The target was a helix-turn-helix domain-containing protein from Intestinimonas, possibly a single domain of it.

Target sequence: MSEGFLERLKRLRKARKLSQERLAEAIGISYSAYRRYESGERDMPLTVAVRLADLFQVSLDELAGRKG

Starting nanobody, numbered sequentially along the chain: QVQLVESGGGSVQAGGSLRLSCAASGNTSKIRLMGWFRQGPGKEREGVASILRIIDMPYYTDSVKGRFTISQDNAKNTIYLQMNSLKPEDTAMYFCAGTTKVIFSYFNPADYEYWGRGTQVTVSS

In silico complex, binder last:
């Protein structure tokens, strides 16, 4: 995922004062996996990105920075 | 192994308020999502509001957004639905539901494993 995507994701998480651990649990993945996705150490699968978009009630386009 | 019991239903006039409660008992620690569904006369059961428990994240259908508020009290294993500015269209049997599944469509009844018996809400004009 792009740096912009990960930056926007981090902002959404922090705006709700959520730890990486709780967010990982909420979307059904391990804390270790989520931490690596958010840091950019590991590429985030599309399925995980969709789960995050749905959880935060934003579109994938919005999270990716693709607006008309 | 999980029981959901709704309370707080009744009759009110349009513009009024009601607060529903749903107490969960039994093996509740695995329930990830709880919510409210409703079924009006001659209609299919539809979602109203749900809450993702571990992060206290609420979700609302468009028809109730801004009028209804879902909340939880984890110490009591209870969720609430505060219903304000009630309309005759809100008349329905309201059901509490819960699921242990990791789901991303928050209002599909097929994804919910546990259901209460429902509580009637009647809003007269």
């Amino acid at each position: 995922m792009s740096e912009g995507f990960l930056e926007r994701l981090k902002r959404l998480r922090k705006a709700r004062k959520l730890s990486q651990e709780r967010l990982a649990e909420a979307i059904g993945i391990s804390y270790s996996a989520y931490r690596r996705y958010e840091s950019g150490e590991r590429d985030m699968p599309l399925t995980v990105a969709v789960r995050l978009a749905d959880l935060f009630q934003v579109s994938l386009d919005e999270l990716a920075g693709r607006k008309g | 192994q999980v029981q959901l019991v709704e309370s707080g239903g009744g009759s009110v006039q349009a513009g009024g308020s009601l607060r529903l409660s749903c107490a969960a008992s039994g093996n509740t620690s695995k329930i990830r999502l709880m919510g409210w569904f409703r079924q009006g006369p001659g209609k299919e059961r539809e979602g109203v509001a749900s809450i993702l428990r571990i992060i206290d994240m609420p979700y609302y259908t468009d028809s109730v957004k801004g009028r209804f508020t879902i909340s939880q009290d984890n110490a009591k294993n209870t969720i609430y639905l505060q219903m304000n500015s009630l309309k005759p269209e809100d008349t329905a049997m309201y059901f509490c539901a819960g699921t242990t599944k990791v789901i991303f469509s928050y209002f599909n009844p097929a994804d919910y494993e546990y259901w209460g018996r429902g509580t009637q809400v009647t809003v007269s004009s």

All structures, and all verdicts on whether a substitution strengthened, weakened or maintained binding, were computed rather than measured.

## Mutant 1: Tyr59

Serine in place of Tyr59, in the nanobody's CDR2, ranked lower than the starting design, which remained the reference. The tyrosine had packed against the target's Leu55 and Gln57 and hydrogen-bonded to the Leu55 backbone. Serine only hydrogen-bonded to Gln57, and the binder's Pro58 lost its backbone bond to that residue. New CDR3 contacts with the target's Ile27 and Leu55 apparently could not compensate.

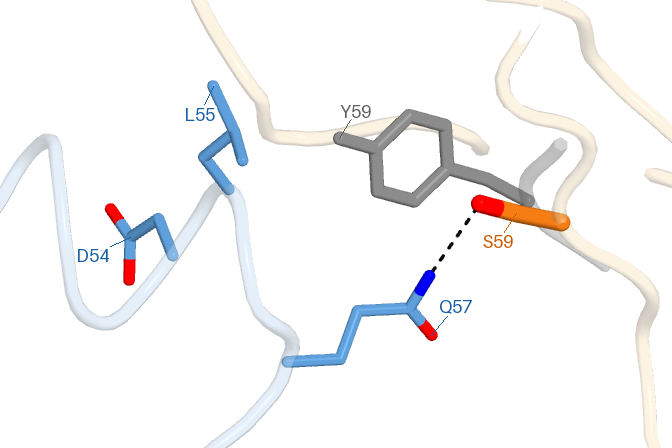
Serine in place of Tyr59 near the target's Asp54, Leu55 and Gln57, with the old side chain gray, the new one orange and target residues blue. Throughout, dashed lines are the polar contacts of just the one model drawn; a bond that most other predictions lack is treated as absent in the text.

## Mutant 2: Ile55

Tyrosine in place of Ile55, in CDR2, was predicted to be very harmful. The isoleucine had nestled among the target's Leu18, Arg22, Ala26 and Leu55, whereas the mutant could not be placed reliably on the target. A bulky ring with a polar tip probably fitted this largely nonpolar patch poorly.

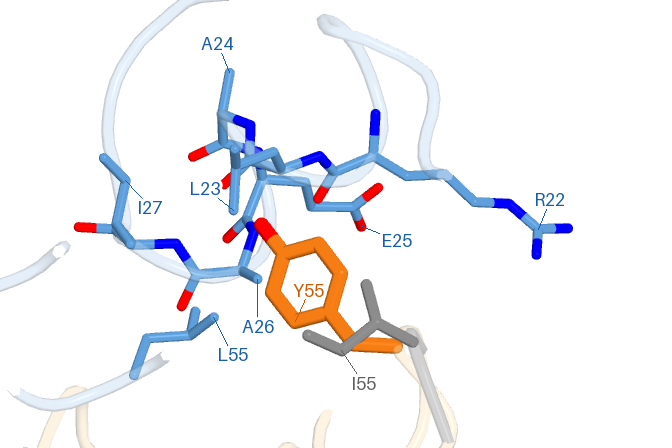
Tyrosine in place of Ile55, overlaid on the earlier design's pose, near the target's Arg22, Ala26 and Leu55.

## Mutant 3: Ile55 and Met57

With valine in place of Ile55 and alanine in place of Met57, the design ranked lower. The methionine, also in CDR2, had lain against the target's Arg16 and Phe56. Both substitutions removed hydrophobic bulk, which may have left the surface underfilled, but the binding arrangement was too uncertain to say.

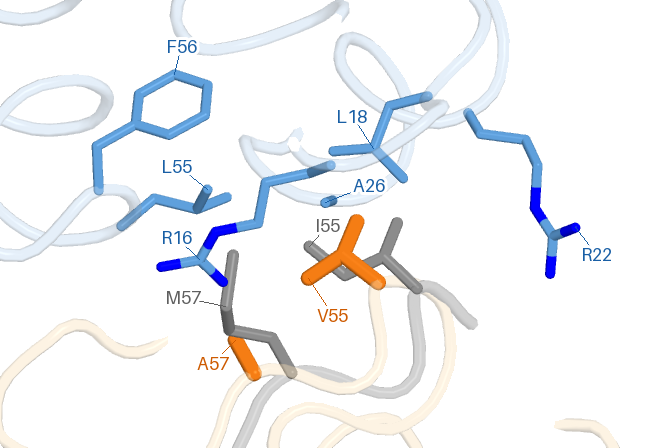
Valine in place of Ile55 and alanine in place of Met57, near the target's Arg16, Leu18, Leu55 and Phe56.

## Mutant 4: Ile54 and Tyr59

Valine in place of Ile54, together with glycine in place of Tyr59, was predicted to be harmful. No dependable complex emerged. Valine shortened a CDR2 side chain that had rested on the target's Glu25 and Ala26, while glycine removed the tyrosine's ring and hydroxyl altogether. Either loss could have mattered.

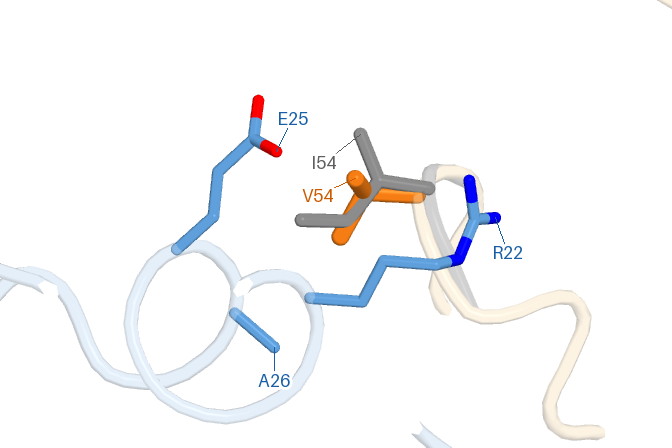
Valine in place of Ile54, near the target's Arg22, Glu25 and Ala26.

## Mutant 5: Ile54 and Asp56

The mutant with threonine in place of both Ile54 and Asp56 ranked lower. Isoleucine's packing on the target's Glu25 and Ala26 gave way to a glancing contact with Arg22 and Glu25. Binder position 56 made no lasting contact either way, so the smaller, more polar residue at 54 was the likelier cause.

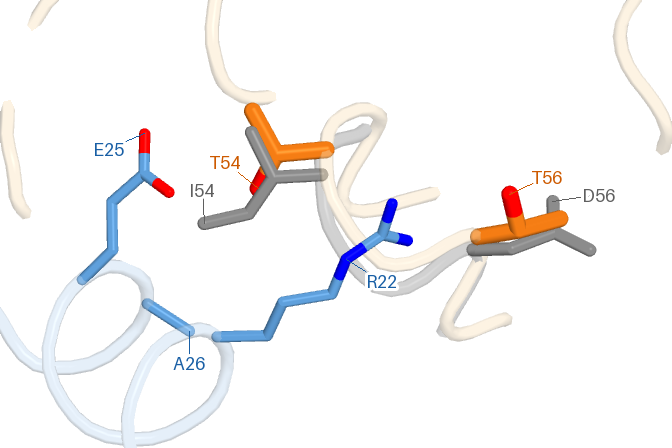
Threonine in place of Ile54 and Asp56, near the target's Arg22, Glu25 and Ala26.

## Mutant 6: Phe107

Leucine in place of Phe107, in CDR3, was predicted to be helpful, and this mutant became the reference. Neither side chain consistently touched the target, but the neighbouring binder residue Tyr106 now packed against the target's Asp54 and Leu55. The smaller leucine may have let the loop settle closer.

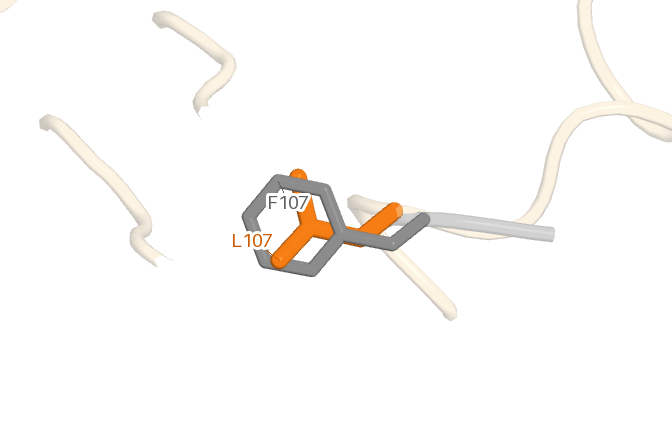
Leucine in place of Phe107, with no target residue close enough to draw.

## Mutant 7: Leu52 and Tyr106

Isoleucine in place of Leu52, in CDR2, with phenylalanine in place of Tyr106, ranked higher, and both were carried forward. The leucine had only grazed the target's Ala26 and Leu55, whereas isoleucine packed against Leu55. Phenylalanine kept tyrosine's contact with Leu55 but dropped the one with Asp54.

The binder's Met57 also reached the target's Leu55, and its Val102 reached Ile27, although hydrogen bonds from Arg32 to the target's Ala26 and from Pro58 to Gln57 disappeared. Better nonpolar cover plausibly outweighed those losses, but neither substitution could be credited alone.

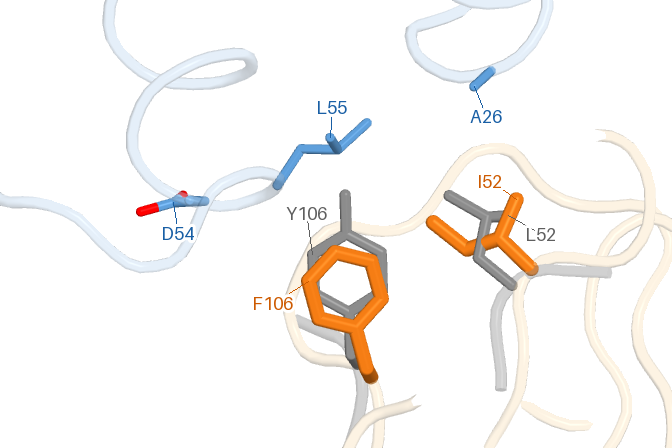
Isoleucine in place of Leu52 and phenylalanine in place of Tyr106, near the target's Ala26, Asp54 and Leu55.

## Mutant 8: Met57 and Phe104

Glutamate in place of Met57 and glutamine in place of Phe104, in CDR3, together ranked far lower. Glutamate formed a salt bridge with the target's Arg16 but gave up methionine's packing on Leu55 and Phe56. Glutamine kept the ring's contact with the target's Arg51 but not Ile27, and the binder's Val102 left Gly28. The charge pair seemed poor payment for so much hydrophobic contact.

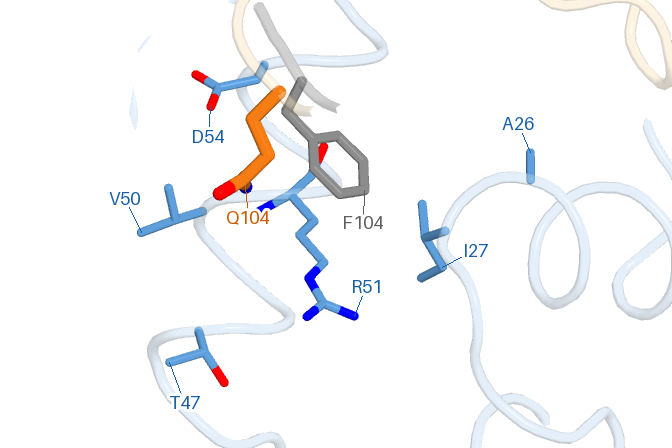
Glutamine in place of Phe104, near the target's Ile27, Arg51 and Asp54.

## Mutant 9: Met34 and Asp111

Leucine in place of Met34, in CDR1, and lysine in place of Asp111, in CDR3, were jointly predicted to be helpful, giving a new reference. Neither position held a persistent contact with the target before or after, so the contacts did not explain the gain.

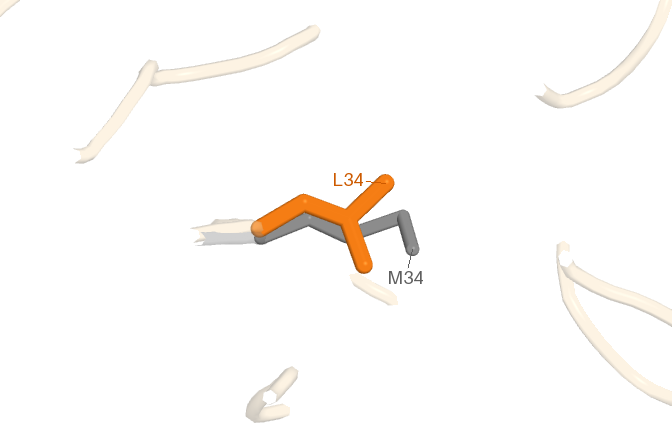
Leucine in place of Met34, with no target residue near enough to show.

## Mutant 10: Phe106

Leucine in place of Phe106 ranked far lower. The ring had packed on the target's Leu55, but leucine merely brushed Asp54 and Gln57. Elsewhere, the binder's Ile54 traded packing on the target's Arg22 for a backbone hydrogen bond, and Val102 lost Gly28. Hydrophobicity alone seemed insufficient without the ring's reach and flat face.

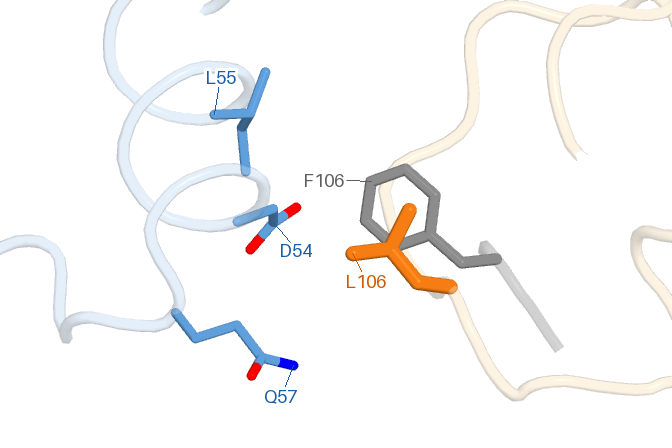
Leucine in place of Phe106, near the target's Asp54, Leu55 and Gln57.

## Mutant 11: Ile55 and Phe104

A large drop in rank followed alanine in place of Ile55 and isoleucine in place of Phe104. Alanine retained the target's Leu18 but lost Arg22, Ala26 and Leu55. The new isoleucine touched the target's Arg51 and Asp54 but missed Ile27. Both side chains were probably too short, and a restored bond from the binder's Pro58 to the target's Gln57 did not offset this.

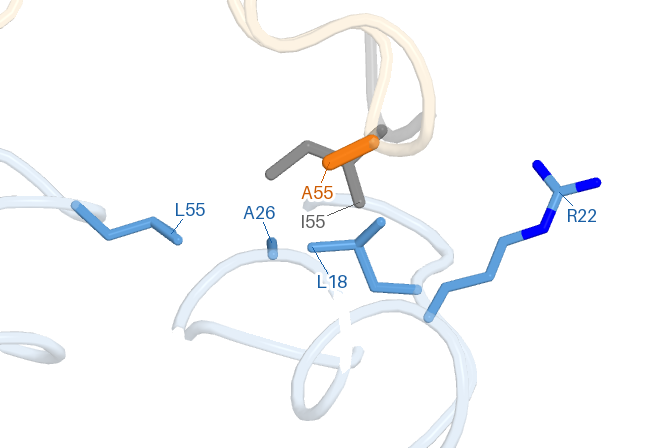
Alanine in place of Ile55, near the target's Leu18, Arg22, Ala26 and Leu55.

## Mutant 12: Ile52 and Ile54

Valine in place of Ile52, combined with histidine in place of Ile54, was predicted to be strongly harmful. Valine no longer reached the target's Leu55. Histidine preserved packing on the target's Arg22, Glu25 and Ala26 and added hydrogen bonds to Arg22, while the binder's Pro58 again bonded to Gln57. Uncovering the target's Leu55 may have been costly, though histidine's own effect was not isolated.

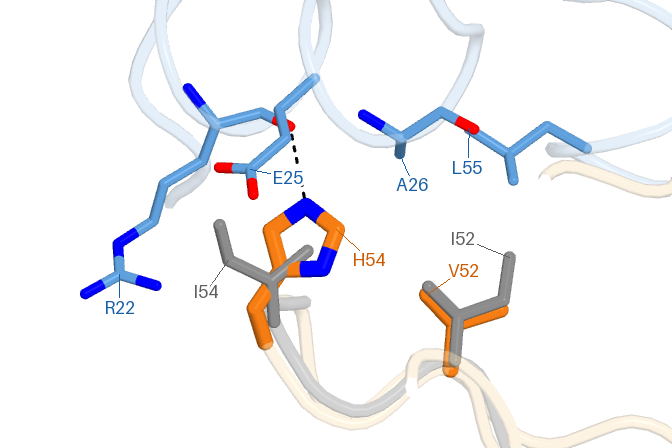
Valine in place of Ile52 and histidine in place of Ile54, near the target's Arg22, Glu25, Ala26 and Leu55.

## Mutant 13: Phe104

On its own, leucine in place of Phe104 ranked far lower. Phenylalanine had spanned the target's Ile27, Arg51 and Asp54, whereas leucine held only Arg51. This single substitution suggested that the broad ring was needed to cover Ile27 while lying along the carbon stems of the charged residues.

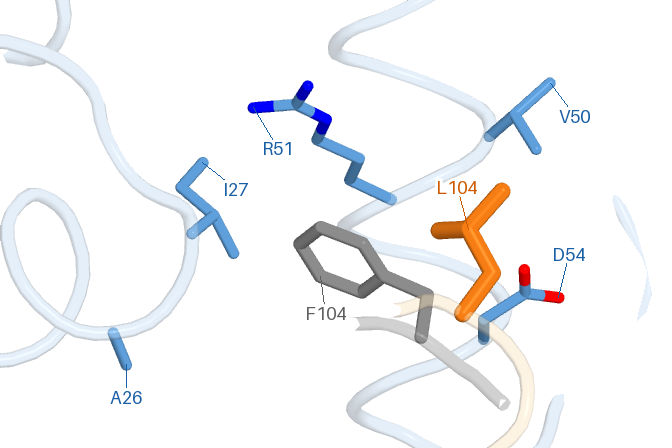
Leucine in place of Phe104, near the target's Ile27, Arg51 and Asp54.

## Mutant 14: Tyr59 and Phe104

Aspartate in place of Tyr59, with tyrosine in place of Phe104, was predicted to be very harmful, and the complex could not be modelled with confidence. Aspartate put a charge where a ring had covered the target's Leu55, and tyrosine added a hydroxyl to the ring that had met Ile27. Their effects could not be separated.

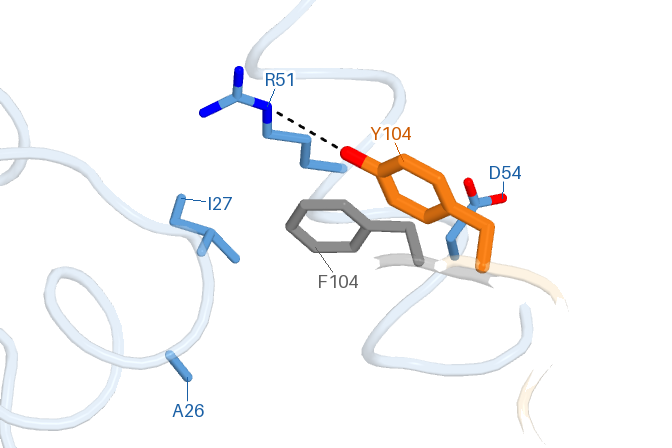
Tyrosine in place of Phe104, near the target's Ala26, Ile27, Arg51 and Asp54.

## Mutant 15: Ile55 and Phe104

The design ranked far lower with methionine in place of Ile55 and tryptophan in place of Phe104. Its position on the target was uncertain. Both residues remained hydrophobic, so shape may have been the problem: methionine is longer and more flexible than isoleucine, and tryptophan is wider than phenylalanine.

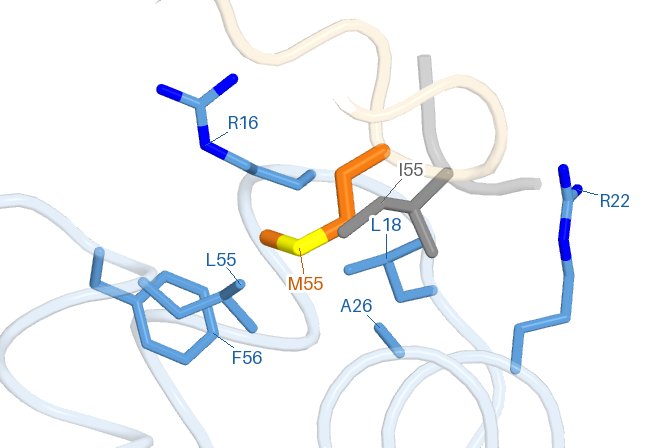
Methionine in place of Ile55, near the target's Leu18, Arg22, Ala26 and Leu55.

## Mutant 16: Tyr59 and Phe104

Pairing leucine in place of Tyr59 with glutamine in place of Phe104 was predicted to be highly harmful. Leucine still packed on the target's Leu55 and Gln57 but had no hydroxyl for the backbone bond, and glutamine again held only Arg51. The binder's Tyr60 gained a backbone bond to the target's Gln57, but its Ile54 lost Arg22 and its Ile55 lost Leu55, suggesting a wider loosening.

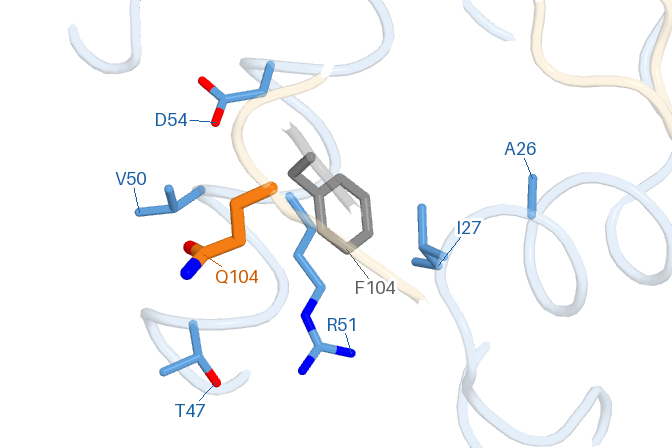
Glutamine in place of Phe104, beside the target's Ile27, Arg51 and Asp54.

## Mutant 17: Phe106

Valine in place of Phe106 ranked far lower. It made no stable contact where the ring had met the target's Leu55, and the binder's Phe104 slipped off the target's Asp54. As with leucine here, a smaller aliphatic side chain seemed unable to bridge the gap.

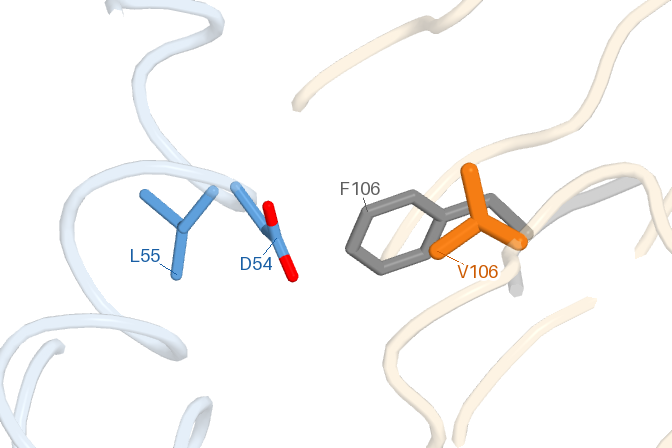
Valine in place of Phe106, near the target's Asp54 and Leu55.

## Mutant 18: Tyr59 and Phe104

Threonine in place of Tyr59 plus leucine in place of Phe104 was predicted to be severely harmful. No trustworthy binding arrangement was found once the rings that had covered the target's Leu55 and Ile27 were gone. Leucine alone had already ranked far lower, so threonine's share remained unknown.

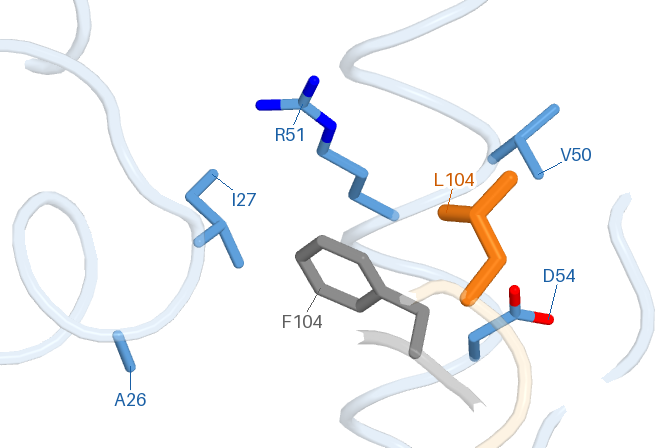
Leucine in place of Phe104, beside the target's Ile27, Arg51 and Asp54.

## Mutant 19: Arg32 and Arg53

Lysine in place of both Arg32, in CDR1, and Arg53, in CDR2, was predicted to be harmless but ranked about level, so the reference stayed. The binder's Arg32 had hydrogen-bonded to the backbone of the target's Glu25, which lysine scarcely touched. Position 53 made no regular contact in either form. That hydrogen bond therefore appeared dispensable.

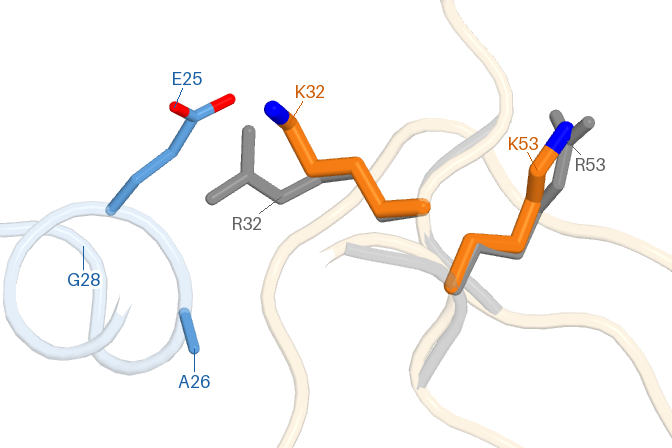
Lysine in place of Arg32 and Arg53, near the target's Glu25, Ala26 and Gly28.

## What the predictions favored

The best design was mutant 9, which ranked far higher than the start and had a confidently predicted interface. It carried leucine in place of Met34 and Phe107, isoleucine in place of Leu52, phenylalanine in place of Tyr106 and lysine in place of Asp111.

Final sequence: QVQLVESGGGSVQAGGSLRLSCAASGNTSKIRLLGWFRQGPGKEREGVASIIRIIDMPYYTDSVKGRFTISQDNAKNTIYLQMNSLKPEDTAMYFCAGTTKVIFSFLNPAKYEYWGRGTQVTVSS

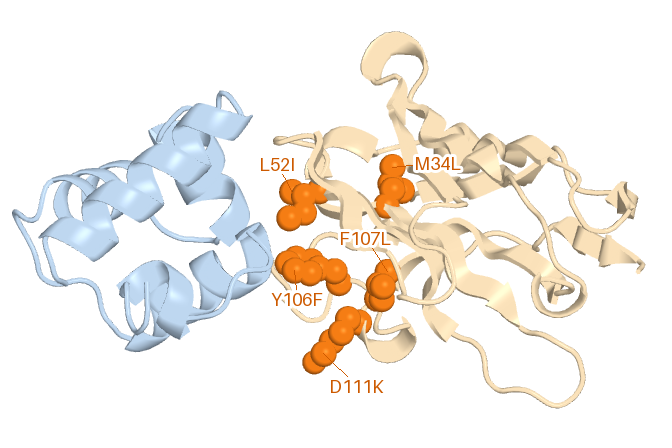
The whole final complex, with the target pale blue, the binder pale orange and side chains that differ from the start as orange spheres.

The predictions favored close-fitting hydrophobic cover around the target's Leu55, supplied by the binder's Ile52, Ile55, Met57, Tyr59 and Phe106. Position 55 seemed to suit isoleucine, 57 a long nonpolar chain, 59 a ring with a hydroxyl for the target's backbone, and 106 an aromatic ring. Alongside, the binder's Ile54 lay against the target's Arg22, Glu25 and Ala26, Val102 covered Ile27 and Gly28, and Phe104 spanned Ile27, Arg51 and Asp54. Substitutions away from direct contact, such as leucine at 107, could also help.

The predictions argued against shrinking the main packing residues, putting tyrosine at binder position 55, replacing the rings at 59, 104 or 106 with smaller side chains, and trading nonpolar packing for a salt bridge or extra hydrogen bonds.